# Designing a minibinder for a YciI family protein

The target is a YciI family protein from *Corynebacterium massiliense*.

Target sequence: MTYFVVSYSYRADNPRLDALLSQHDAYVRELASAGHIVAAGPLTDSAGGTLIIVKLPADTSAADTPAGVLELLADDPLIKAGVVTQRCVRRWEPAQL

Starting binder: MKVELPPKPPGATETFEAGDYTVTVTYAIIIDEDGIRQYAVIADFELPDEVRVYNVYYEDPSEAEAALEELARIIEEVANQ

Modelled complex:
């Protein structure tokens, strides 16, 4: 398994953000049902944003890459609505706890 | 090196090498949640284990085109170091 930490940043104070976050939650739950999401949720500090932990099979090079994670998440309602100003995808090796 | 801007919408994408980065620039039209046309400048800065994507949206296409020109200058500067 290959793991990635994904973060989104938003445009400041969008009045539609709560509704878009509800649509985003439904989208993430569907991907979690497919086995691709380990955890997801809002960052609650003043900067805000969203954190998503992605898990992919360690297989062919295109799918288990940062760019492959962007493609996996491309239909996210938050992305499609244009409220996300920055995305960061980073490869991550979780410790066994 | 010489950086050429993407063609105007719809959806041109150009890829550049700049230092250790692969940089992909997209110029596109999208319709936002309110149905408003936005001119999107999207820049992907990719390393083997990381990608950062910046999305900037403009209602005025001349502002988007100015942003593309500035981005091209930045990419050229990085690539020529």

All structures here, and all verdicts on whether a mutation helps, hurts or preserves binding, come from computation rather than measurement.

## 1. What does Glu33Gln + Val53His do to the binder?

Predicted binding is weaker than for the parent, the best design so far, which here is the starting binder. Glu33 lay against target Arg16 and Leu20, while Val53 met target Leu70 and hydrogen-bonded to Arg87, backbone to backbone. Now the binder shifts: Gln33 only grazes target Arg91, His53 only grazes target Glu71, and binder Asp34 loses its salt bridge to target Arg16. Either mutation could be responsible.

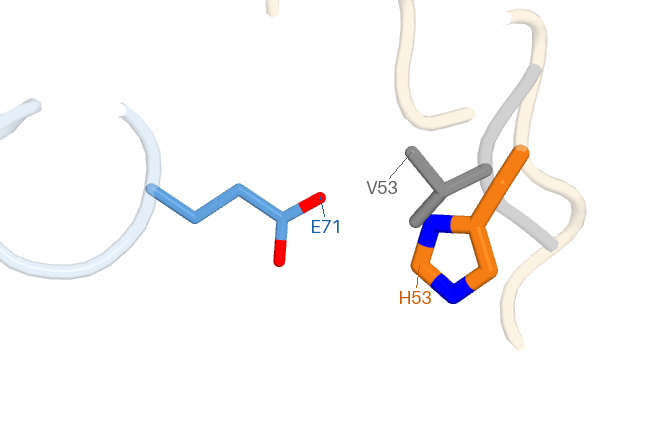
Val53His near target Glu71, with the old binder laid onto the new pose; old side chains are gray, new ones orange and target residues blue. The close-ups each come from a single predicted structure, whose polar contacts are dashed; the text goes by what most predictions agree on, which may be fewer bonds.

## 2. How does Glu50Gln + Arg52Met fare?

The pair is predicted to be tolerated, with no gain, so the parent stays. Both residues lie on the binder's fourth strand, which pairs with a target strand. Gln50 rests against target Arg90 as glutamate did, and Met52 keeps target Cys88 while adding Gln86. Neither original charge seems essential.

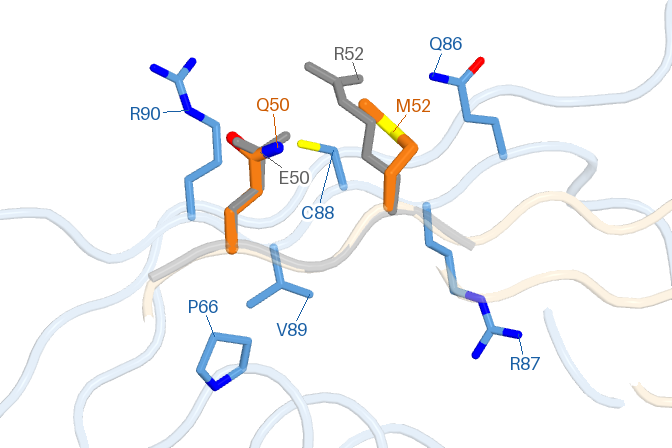
Glu50Gln + Arg52Met beside target Gln86, Cys88 and Arg90.

## 3. What happens with Glu46Leu + Val53Tyr?

This design is predicted to bind far more weakly, and no reliable complex emerges. Glu46, on the third strand, had only brushed target Ala67. Tyrosine may be too bulky for valine's place beside target Leu70 and Arg87, but the two mutations cannot be separated.

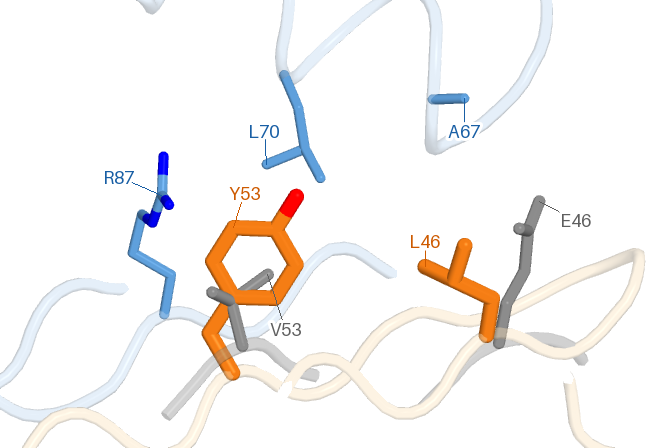
Val53Tyr + Glu46Leu with target Ala67, Leu70 and Arg87.

## 4. Does Asp49Asn + Asn55Glu change anything?

Predicted binding is about the same, and the parent is kept. Loop residue Asn49 gives up aspartate's salt bridge to target Arg91, while Glu55 turns a hydrogen bond with target Arg87 into a salt bridge. Their backbone bonds to target Arg91 and Thr85 survive. The loss and gain may cancel, or the backbone pairing may matter more.

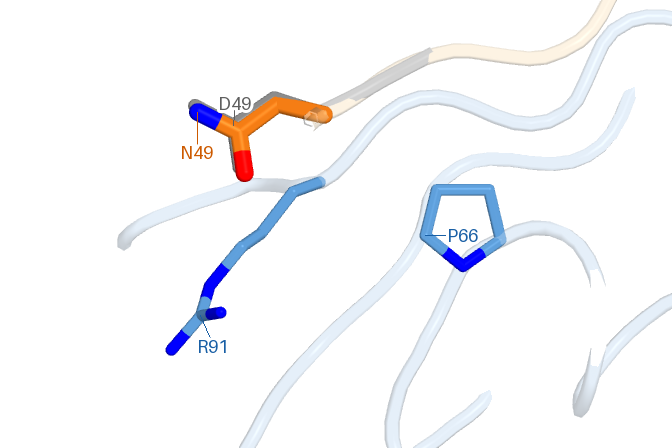
Asp49Asn near target Pro66 and Arg91.

## 5. What comes of Lys8Arg + Glu33Tyr?

These mutations are predicted to improve binding, and the design becomes the parent. Tyr33, on the second strand, leaves target Leu20 but keeps Arg16, adds Asn14 and Val83, and forms a backbone hydrogen bond with Ala81. Its broad ring plausibly covers this patch better than glutamate. Loop position 8 has no steady target contact either way, making tyrosine the likelier, though unproven, cause.

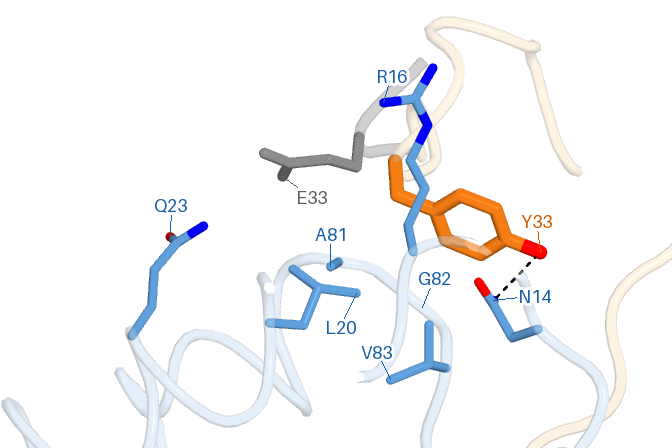
Glu33Tyr among target Asn14, Arg16, Leu20, Ala81 and Val83.

## 6. What is the effect of Glu46Asp + Val51Ile?

The combination is computed to be unfavorable. Ile51 retains valine's contacts with target Pro66 and Leu70 and its backbone bond to Val89, but trades side-chain contact with Val89 for Ala67. The shorter Asp46 no longer reaches the target, and binder Tyr33 loses target Asn14, Ala81 and Val83. A small change in the strands may reposition that distant ring.

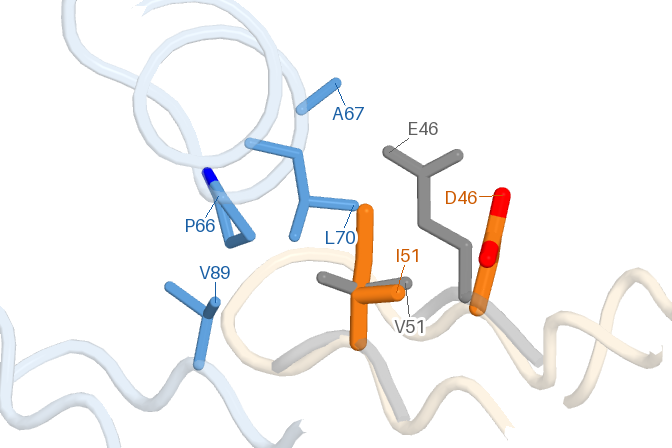
Val51Ile + Glu46Asp beside target Pro66, Ala67, Leu70 and Val89.

## 7. How does the charge swap Glu50Arg + Arg52Glu turn out?

The swap is predicted to leave binding essentially unchanged and is not carried forward. Arg50 still lies against target Arg90 despite their like charges, and Glu52 only skims target Arg87 and Cys88. Again, these positions appear permissive about charge.

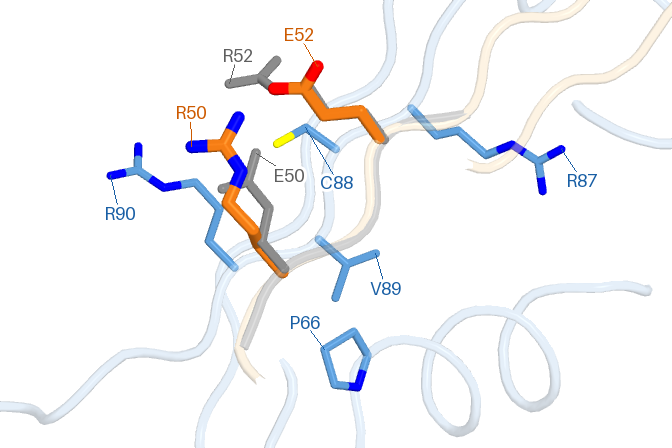
Glu50Arg + Arg52Glu along target Arg87, Cys88 and Arg90.

## 8. Where does Ile30Ala + Glu50Ile lead?

It leads to weaker predicted binding. Ile50 keeps target Arg90 and adds Cys88, but Ala30 loses isoleucine's faint touch on target Gly82. Binder Tyr33 lets go of target Ala81 and Val83, and binder Asn55 loses its hydrogen bond to target Arg87. Since position 50 accepted other residues, trimming Ile30 may be the problem, perhaps by loosening the second strand.

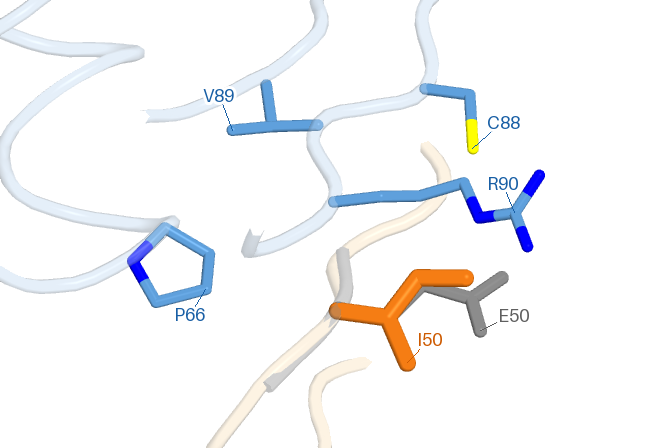
Glu50Ile near target Cys88 and Arg90.

## 9. What about Glu46Lys + Arg52Glu?

The pair is predicted to impair binding. Lys46 makes fuller contact with target Ala67 and Glu52 retains target Cys88, so the contacts do not explain the decline. Glu52 was tolerated in design 7, which casts suspicion on Lys46, although Arg50 may have compensated there.

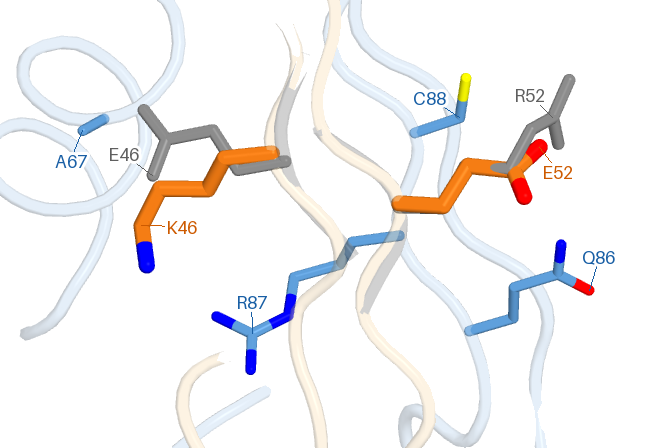
Arg52Glu + Glu46Lys with target Ala67 and Cys88.

## 10. How does the binder respond to Glu46Ile + Val53Asp?

It is predicted to bind more weakly. Asp53 keeps the backbone pairing with target Arg87 and adds a salt bridge to it, but abandons target Leu70. Ile46 makes no steady contact, and binder Asn55 loses its hydrogen bond to Arg87. An ion pair may be a poor substitute for valine's nonpolar contact, though Ile46 could share the blame.

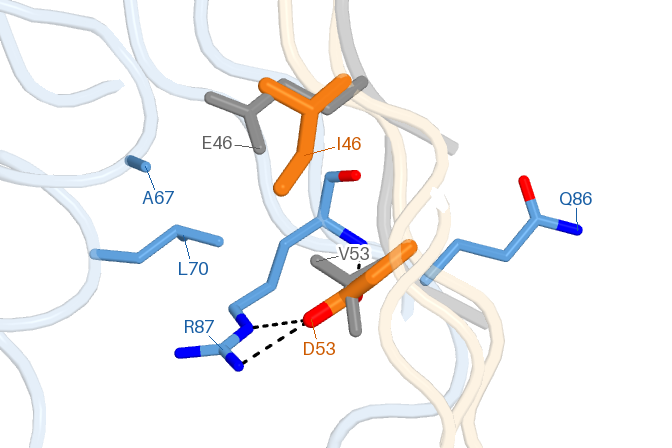
Val53Asp + Glu46Ile near target Ala67, Leu70 and Arg87.

## 11. What follows from Glu46Pro + Val53Ile?

The change is predicted to be severely damaging, leaving no dependable binding arrangement to inspect. Proline lacks the backbone hydrogen that strands use for pairing, so it may disrupt the binder's sheet. Isoleucine might also crowd valine's place by target Leu70, but it is not tested alone.

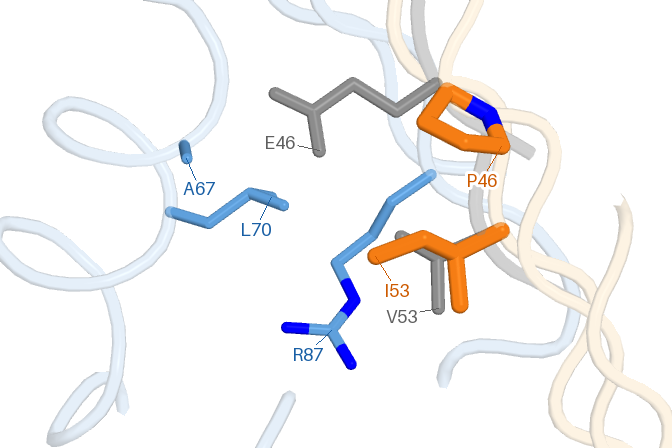
Val53Ile + Glu46Pro with target Ala67, Leu70 and Arg87.

## 12. What does Asp32Ser + Tyr33Glu do?

Predicted binding is weaker. Glu33 merely brushes target Arg16 and Leu20, giving up tyrosine's contacts with Asn14, Val83 and the Ala81 backbone. Ser32 also loses aspartate's light contact with target Ala81. With Arg8 still present, the result supports tyrosine's role in design 5, though Ser32 clouds the comparison.

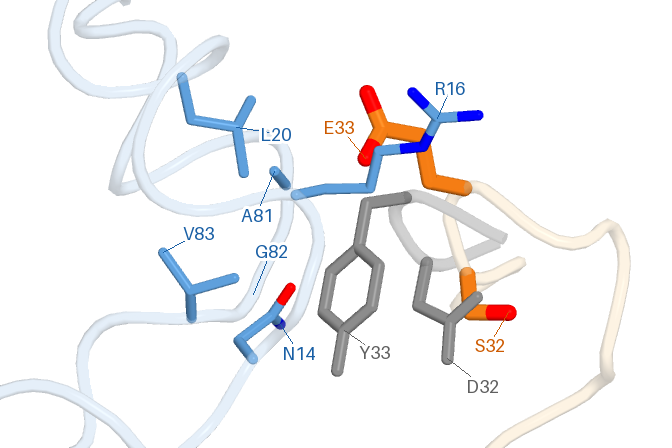
Tyr33Glu + Asp32Ser near target Asn14, Arg16, Ala81 and Val83.

## 13. How does Val51Ala + Val53His compare with the parent?

It is computed to be unfavorable. Both residues keep their backbone bonds, Ala51 still touches target Pro66, and His53 adds a hydrogen bond to target Arg87. However, neither reaches target Leu70, and binder Tyr33 loses target Asn14, Ala81 and Val83. Removing both valines from the leucine is a plausible cause.

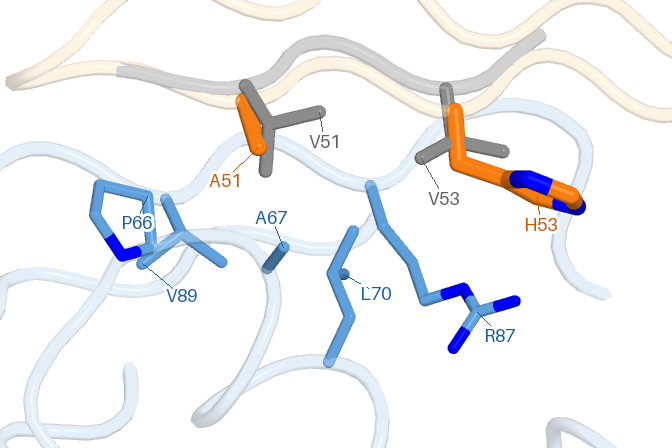
Val51Ala + Val53His facing target Pro66, Leu70, Arg87 and Val89.

## 14. What results from Glu46Arg + Tyr57Phe?

These mutations are predicted to be damaging. Phe57, on the fourth strand, meets target Gly82 as tyrosine did, and Arg46 only grazes target Ala67 and Leu70. Binder Tyr33 again loses target Asn14, Ala81 and Val83. The local contacts do not show whether the missing hydroxyl or the reversed charge is responsible.

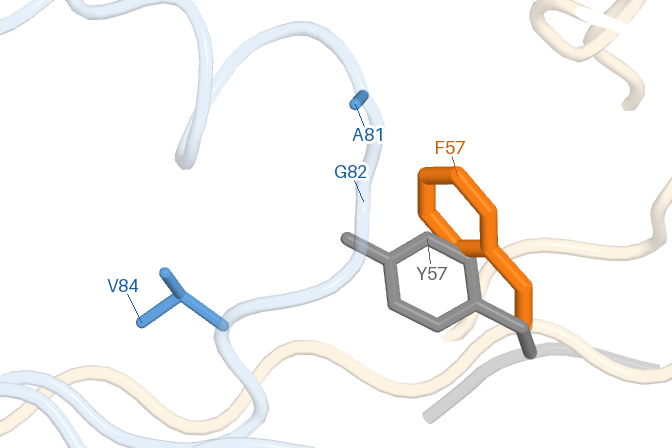
Tyr57Phe beside target Ala81, Gly82 and Val84.

## 15. What is the outcome of Phe45Leu + Val51Ala?

The design is predicted to bind more tightly and becomes the parent. The contacts do not explain why. Ala51 keeps only its backbone bond to target Val89, and binder Glu50, Arg52 and Asn55 lose interactions with target Arg90, Cys88 and Arg87, respectively. Third-strand position 45 has no steady target contact before or after, so leucine might act through the binder's own fold.

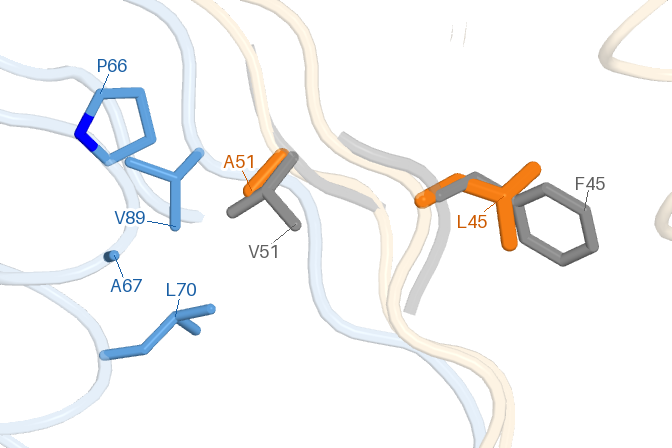
Val51Ala + Phe45Leu with target Pro66, Leu70 and Val89.

## 16. What does Ala51Val + Ala64Phe bring?

The pair is predicted to be advantageous and is kept. Val51 regains target Pro66, Leu70 and Val89, a nonpolar patch suited to its branched side chain. Binder Gln38 gains a hydrogen bond to target Arg11, Glu50 returns to target Arg90 and Tyr57 reaches target Val84, although Tyr33 releases target Arg16 and Ala81. Phe64, in the binder's helix, has no steady target contact but could contribute indirectly.

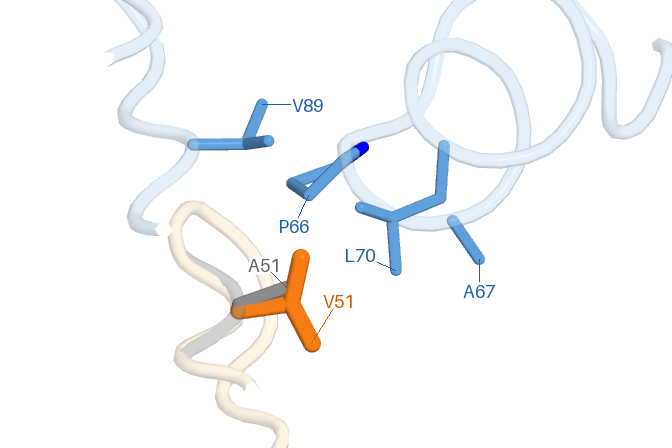
Ala51Val against target Pro66, Leu70 and Val89.

## What does this target want from a binder?

Design 16 is the best overall. It carries Lys8Arg + Glu33Tyr + Phe45Leu + Ala64Phe, has a confidently modelled interface, and is predicted to bind far more tightly than the start.

Final binder: MKVELPPRPPGATETFEAGDYTVTVTYAIIIDYDGIRQYAVIADLELPDEVRVYNVYYEDPSEFEAALEELARIIEEVANQ

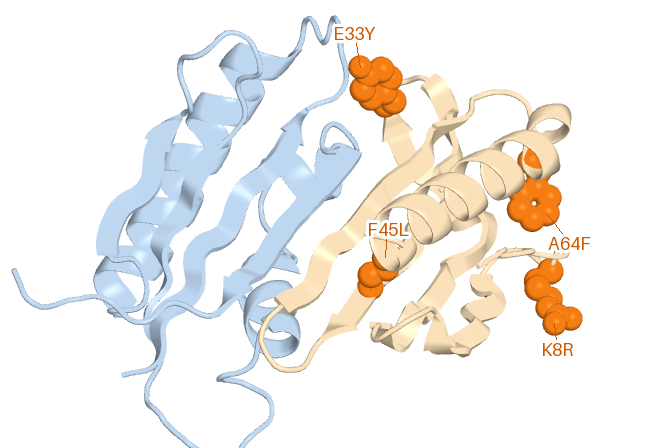
The final complex, with the target pale blue, the binder pale orange and side chains that differ from the start as orange spheres.

The predictions favor a binder that extends the target's sheet, with the backbones of positions 49, 51, 53 and 55 bonded to target Arg91, Val89, Arg87 and Thr85. Compact, nonpolar valines suit 51 and 53 beside target Leu70, although alanine at 51 can work while Val53 remains. Positions 50 and 52 accept varied charges, and 49 and 55 accept some polar exchange.

Around the target's loops, the favored design places aromatic Tyr33 against Arg11 and Val83, and Tyr57 against Arg11, Gly82, Val84 and Thr85. Binder Asp34 supplies a negative charge for target Arg16, and Gln38 a hydrogen bond for target Arg11. Leu45 and Phe64 are worth retaining, though their individual roles are unresolved.

The predictions argue against replacing Val53 or Glu46, trimming Ile30 or removing Tyr33, with the caveat that each such mutation came paired with another. Extra salt bridges or contacts do not by themselves ensure stronger predicted binding.